# Designing a minibinder against CutA

The target is the divalent-cation tolerance protein CutA from Archaeoglobus fulgidus.

Target sequence: MHNFIYITAPSLEEAERIAKRLLEKKLAACVNIFPIKSFFWWEGKIEAATEFAMIVKTRSEKFAEVRDEVKAMHSYTTPCICAIPIERGLKEFLDWIDETVE

Starting binder: GPVYLSAEEAEQKGRRLAQQAAEELGITDPDIIRRIARRLRDKNAKLPVEEHEEFARIFIRNIERRLRETGDEESLRVLLR

Co-folded model of the target and the binder:
Amino acid sequence: MHNFIYITAPSLEEAERIAKRLLEKKLAACVNIFPIKSFFWWEGKIEAATEFAMIVKTRSEKFAEVRDEVKAMHSYTTPCICAIPIERGLKEFLDWIDETVE
Amino acid sequence: GPVYLSAEEAEQKGRRLAQQAAEELGITDPDIIRRIARRLRDKNAKLPVEEHEEFARIFIRNIERRLRETGDEESLRVLLR
């Protein structure tokens, strides 16, 4: 079973640091990073920020290790770290994830 | 193996780094400075010492960037959530 893990970060620099650590530890096969505009409730108001979304491509059983690694590095107290199951994928791509993630 | 600070050492380092950042960036609100110090303290306690400089550098740059984008230190409360 395979997951995307959706993570948001306040800057490209932080997102890249997190991505590099996950790849170095073989907890992820690939990480996509892209800019997003976020709107969210904070202290009774709707706030806006430019953030960076991350899609981590890995095996489903790696979620807890990815969560713990990201939480340790992340500058937010309560970061967004959510698993999104890959229902179907190209077999060769999924096999590559299995071969790459330890 | 990795070296960690005591809770007291992590707090002292966090306060020092937060004060330095406030001086460099022109942050004056004591509550915001306290929140910065608390975040650095928490990470200084959880991360091995060898990772402290990189975390602090990135975190302070995030703060600087937000200030530059908004012109308002109150906006930092969102970043410090």

All structures and binding effects here are predicted by computation, not measured in experiments.

## The binder's C-terminal end

Candidate 1. How do R65S in binder helix 3 and V78M in helix 4 fare against the starting design, our initial reference?

Prediction: The candidate ranks about level, so the reference stays. M78 keeps valine's packing against target F40 and E47 and extends to W42 and A49, while S65 gives up a faint contact with target S11 and E13. The mutations may cancel, or neither may matter much.

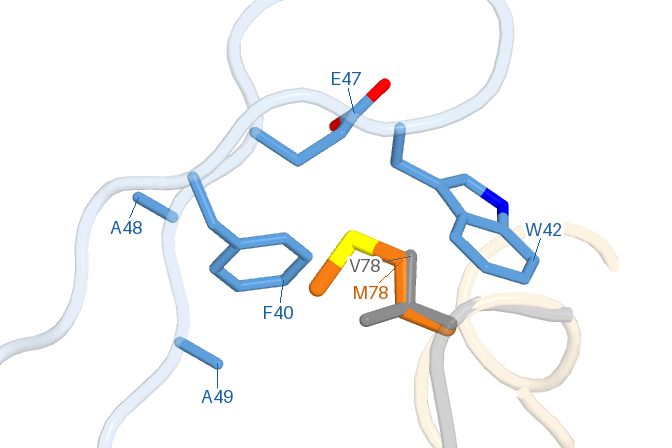
V78M near target F40, W42, E47 and A49, with the old side chain gray, the new one orange and target residues blue. Here and below, any dashes link polar atoms that lie close in one sampled model; the text counts only contacts that most of the models share.

Candidate 2. What happens with F55Y and R61N in helix 3, plus R81Y at the binder's terminus?

Prediction: It ranks far lower, and no bound arrangement can be modelled reliably. In the reference, F55 rests against target S75 and R61 pairs with target E13. R81 lies against target F40, W42 and Y76 and forms a salt bridge with target E51. Losing the arginines' charges is a plausible cause, but no single mutation can be blamed.

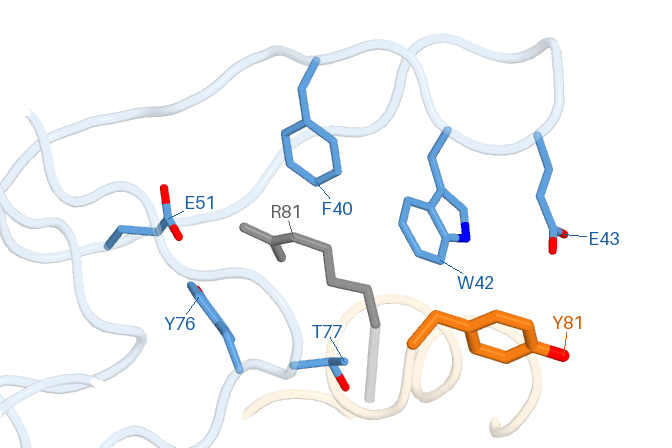
R81Y among target F40, W42, E51, Y76 and T77.

Candidate 3. Where does L80F, in binder helix 4, place the design?

Prediction: Slightly higher, making this the reference. L80 has no persistent contact, whereas F80 grazes target W42 and T77, and binder R81 gains a hydrogen bond to target Y76. The larger ring may help settle the terminus against this aromatic patch.

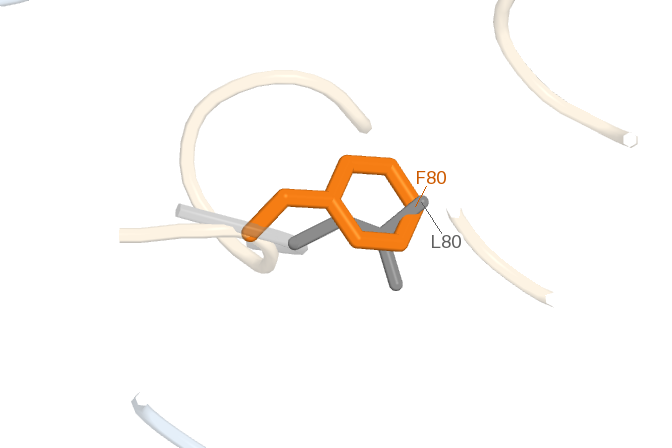
L80F, with no target residue near enough to draw.

Candidate 4. What does E74G do in the same helix?

Prediction: The design ranks lower. Neither residue holds a contact with the target, but elsewhere binder R39 exchanges its hydrogen bond to target T77 for bonds to the H74 and Y76 backbone. Binder I58 and F59 lose their packing against target E14 and S75, respectively. Glycine can loosen a helix, so an indirect effect is possible in this background.

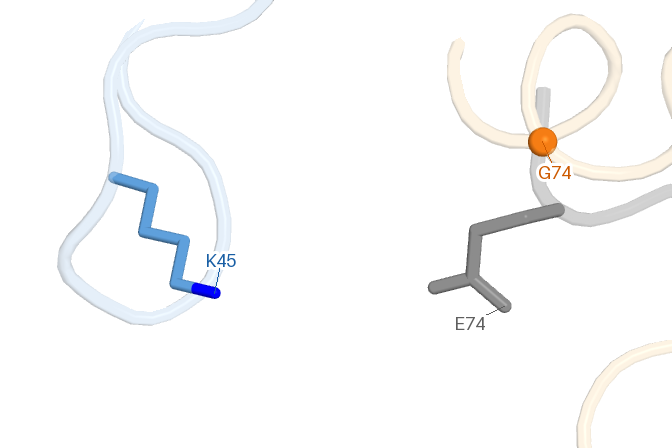
E74G beside target K45.

## Hydrogen bonds to the target's backbone

Candidate 5. How does the binder respond to R39H in helix 2, together with R61Y and R81N?

Prediction: It ranks below the reference. H39 still bonds to the backbone of target S75 but no longer to T77. Y61 meets target E13 without a salt bridge. N81 retains target W42 and the backbone bond with T77, yet loses F40, Y76 and the charge pairing with target E51. Each substitution removes a positive charge, and any could contribute.

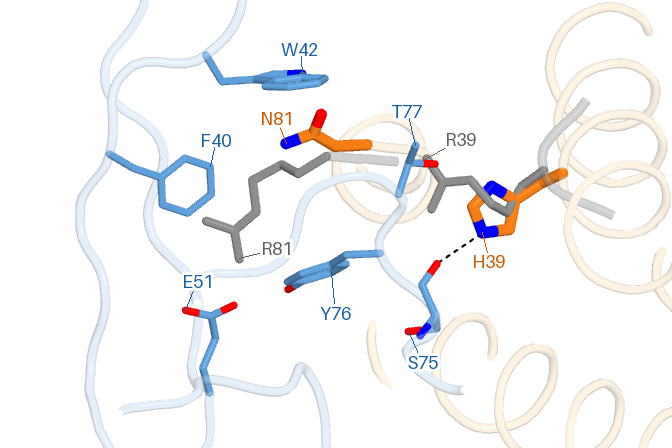
R81N and R39H with target F40, W42, E51 and S75 through T77.

Candidate 6. Suppose the binder takes R39S along with L47V, in the loop after helix 2. What follows?

Prediction: The rank hardly moves, and neither mutation is kept. Serine loses the hydrogen bonds to target S75 and T77, while V47, like leucine, only brushes target A72. Binder K43 now packs against A72, and binder R81 adds a backbone bond with target T78. These adjustments may offset the loss.

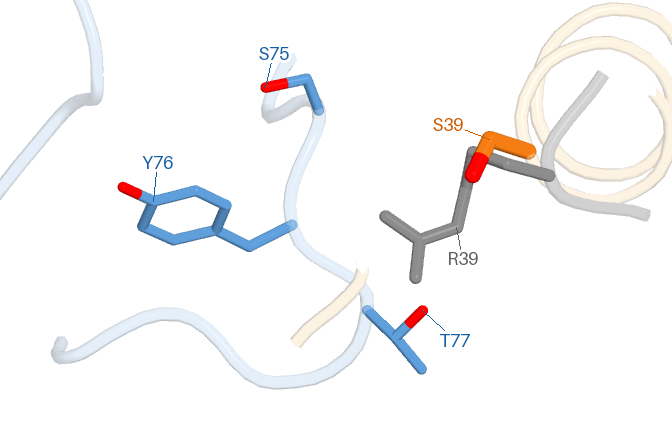
R39S beside target S75, Y76 and T77.

Candidate 7. What is the effect of R66I in binder helix 3?

Prediction: It ranks lower, with no dependable model of the complex. R66 donates a hydrogen bond to the backbone of A48, in a target strand. Isoleucine's short hydrocarbon side chain cannot do that, which suggests that this bond helps position the binder.

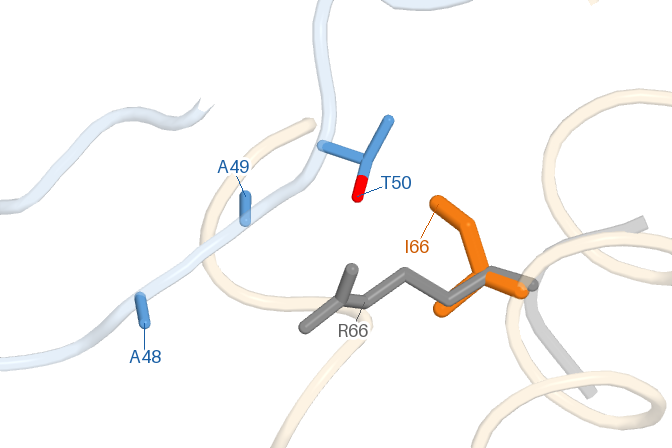
R66I next to target A48, A49 and T50.

## Around the edges of the interface

Candidate 8. How do R15E in binder helix 1 and R34E and N44H in helix 2 compare with the reference?

Prediction: Together they rank far higher, and all are carried forward. None of these positions contacts the target steadily, before or after, so contacts do not explain the gain. Swapping two arginines for glutamates makes the net charge more negative, which might improve long-range electrostatics or the binder's own fold. The individual contributions are unknown.

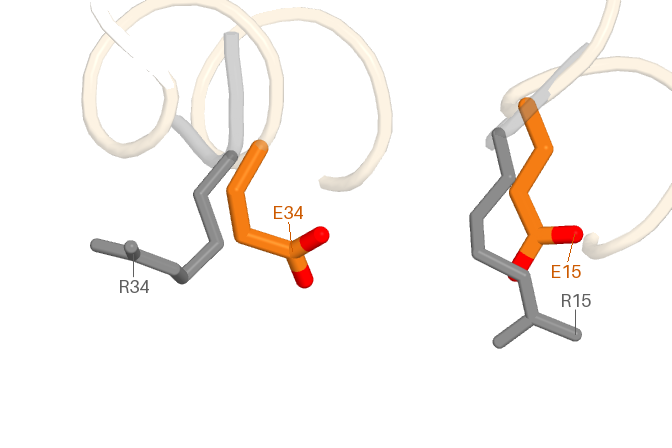
R15E and R34E, with no target residue within drawing range.

## Facing the target's helices, strands and loops

Candidate 9. What comes of pairing N62Y in binder helix 3 with V78F in helix 4?

Prediction: The pair ranks far lower and yields no trustworthy placement on the target. In the reference, N62 hydrogen-bonds to target S11 and E14, and V78 fits against target F40 and E47. Bulky rings could disrupt the polar site, crowd the packing site, or both.

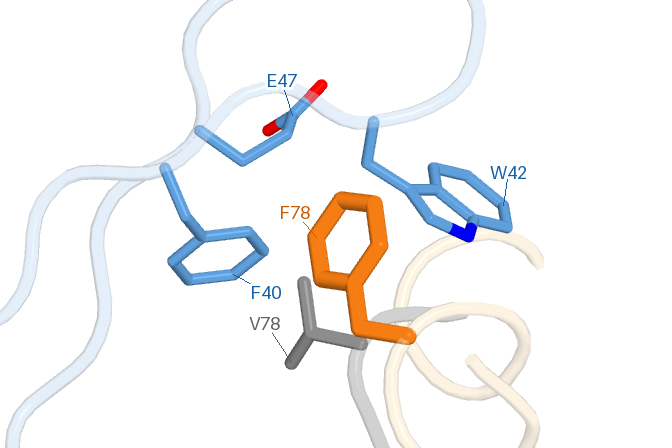
V78F near target F40, W42 and E47.

Candidate 10. How does the binder fare with R39T alone?

Prediction: It ranks lower. Threonine only skims target S75, and the hydrogen bonds to that residue's backbone and to T77 disappear. It is probably too short to span the gap. A new salt bridge between binder E51 and target R17 does not make up the difference.

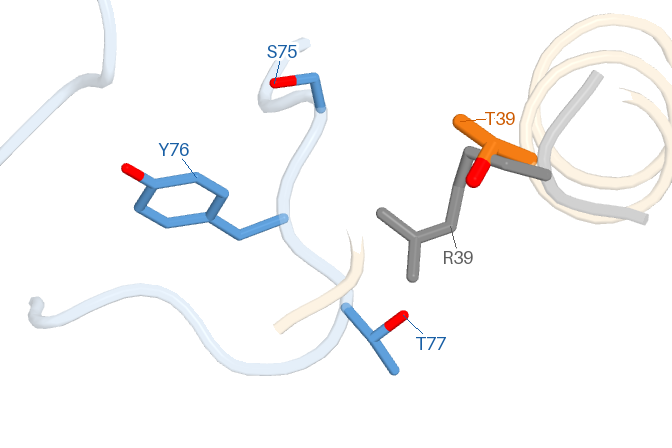
R39T facing target S75, Y76 and T77.

Candidate 11. And with R39S alone?

Prediction: This ranks far lower. Serine again makes no lasting contact, and the salt bridges from binder R65 to target E13 and binder R77 to target E43 also go. Candidate 6 tolerates the same serine, but it includes L47V, lacks the mutations of candidate 8 and gains a backbone bond at the terminus. The cost of losing R39 therefore seems to depend on the surrounding sequence.

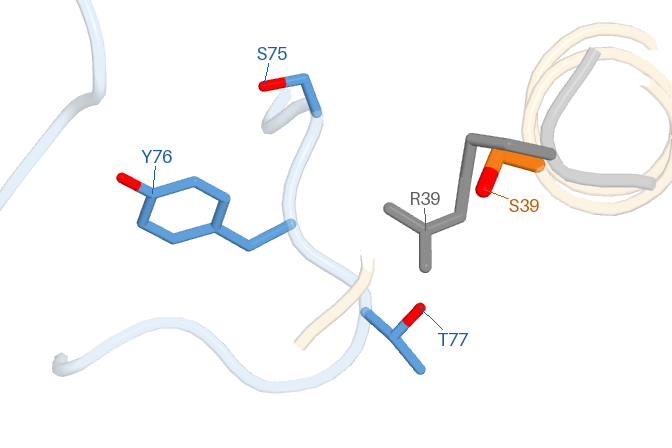
R39S alongside target S75 through T77.

Candidate 12. What does K43R, in binder helix 2, do to the ranking?

Prediction: The candidate falls far below the reference. K43 hydrogen-bonds to the backbone of target K71, A72 and H74, where a helix ends. Arginine bonds to H74 and Y76 instead. Since the charge is unchanged, geometry is the likely issue: lysine's compact ammonium group may suit the helix's exposed carbonyls better than a broad guanidinium group does.

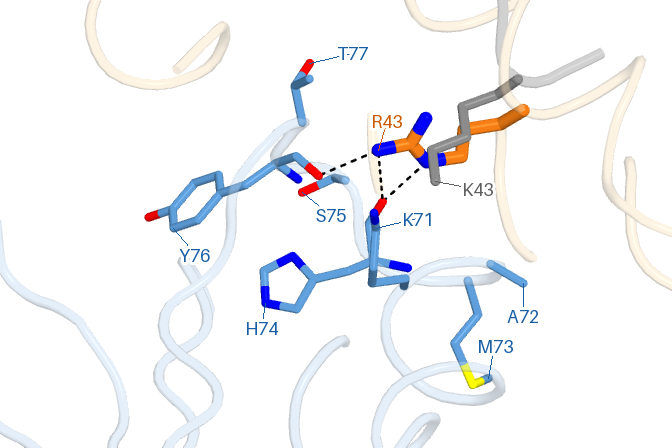
K43R along the target segment from K71 to T77.

Candidate 13. What if K43R is combined with V78A and R81Q in the binder?

Prediction: The combination ranks lower than the reference. R43 shifts as before, and the smaller A78 keeps target F40 but loses E47. Q81 preserves the aromatic packing and adds a backbone bond with target T78, while giving up the salt bridge to target E51 and the hydrogen bond to Y76. The drop is milder than with K43R alone, so the other mutations may jointly soften it.

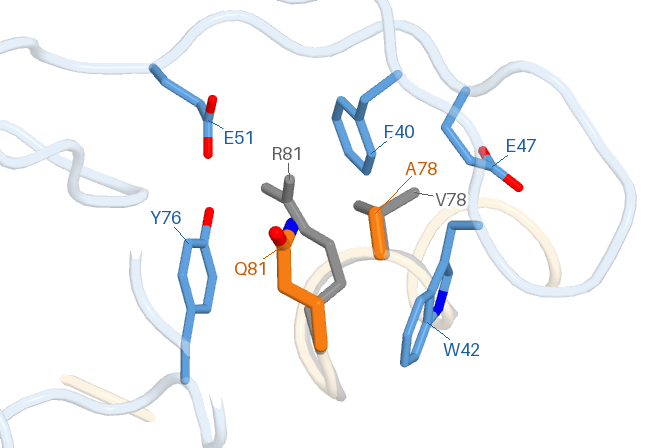
R81Q and V78A near target F40, W42, E47, E51 and Y76.

## Target R17 and the aromatic patch

Candidate 14. Where does the design land with E54P in binder helix 3 and E74G in helix 4?

Prediction: It ranks slightly higher and becomes the reference. E54 packs against target R17 and forms a salt bridge with it. Proline scarcely reaches R17, but binder E51 takes over the charge pairing. G74 makes no stable contact. Proline is often tolerated near the start of a helix and might stiffen this one. E74G alone ranks lower in candidate 4, but the background differs, so the gain cannot be assigned to proline with confidence.

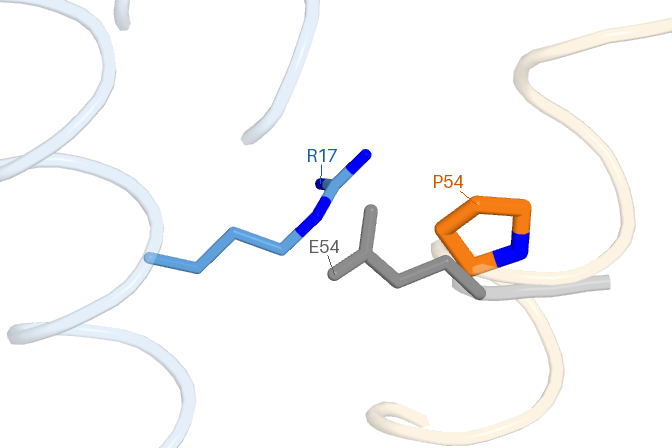
E54P beside target R17.

Candidate 15. What is the result of P54A with R81Q in the binder?

Prediction: A lower rank, so the reference stands. Alanine has as little contact with target R17 as proline does. Q81 keeps the aromatic packing and the hydrogen bonds to target Y76 and T77, but lacks the salt bridge to target E51. Binder R39 also shifts, losing its bond to T77. The missing charge is a reasonable suspect, although removing proline may matter too.

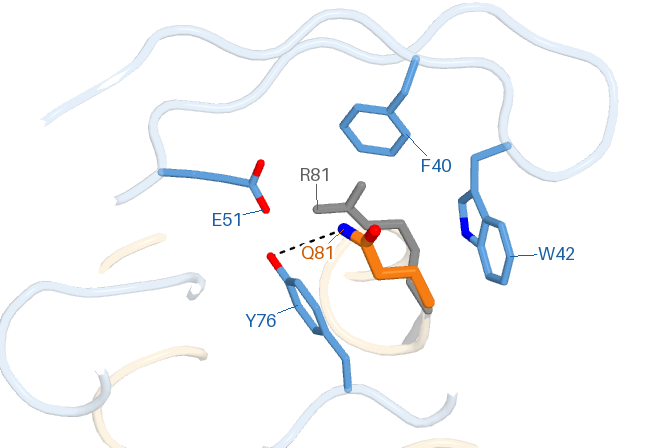
R81Q among target F40, W42, E51 and Y76.

## The interface as a whole

Candidate 14 is the best design overall, carrying R15E, R34E, N44H, E54P, E74G and L80F. It ranks far higher than the start, and its interface is predicted with moderate confidence.

Final binder: GPVYLSAEEAEQKGERLAQQAAEELGITDPDIIERIARRLRDKHAKLPVEEHEPFARIFIRNIERRLRETGDEGSLRVLFR

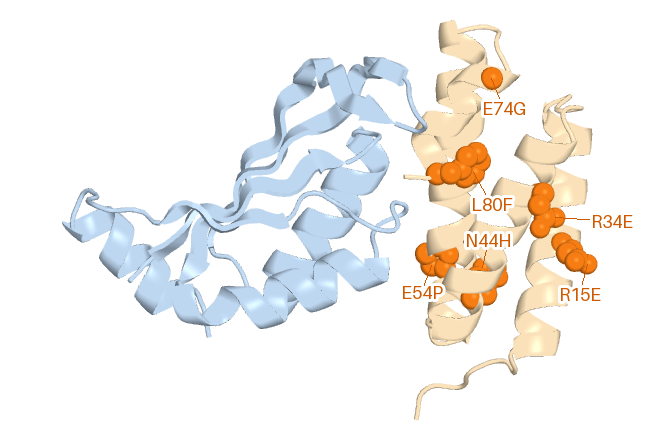
The final complex, with the target pale blue, the binder pale orange and side chains that differ from the start as orange spheres.

The predictions favor a binder that offers hydrogen bonds to CutA's backbone: lysine at 43 for target K71, A72 and H74, arginine at 39 for S75, and arginine at 66 for A48. Single mutations support each choice.

Evidence elsewhere comes from modelled contacts and combined mutations. Arginine at 81 appears to suit target F40, W42 and Y76 while pairing with target E51. Valine at 78 covers target F40 and E47, with methionine apparently tolerated. Along helix 3, the modelled interface uses positive R61 and R65 for target E13, polar N62 for target S11 and E14, negative E51 for target R17 and R21, and hydrophobic F55 and I58 for packing.

The predictions disfavor shorter side chains at 39, arginine at 43, isoleucine at 66, aromatic rings at 62 and 78 together, and combinations that remove the charge at 81. They also reward attention beyond the contact surface, since the largest gain comes from positions with no steady hold on the target.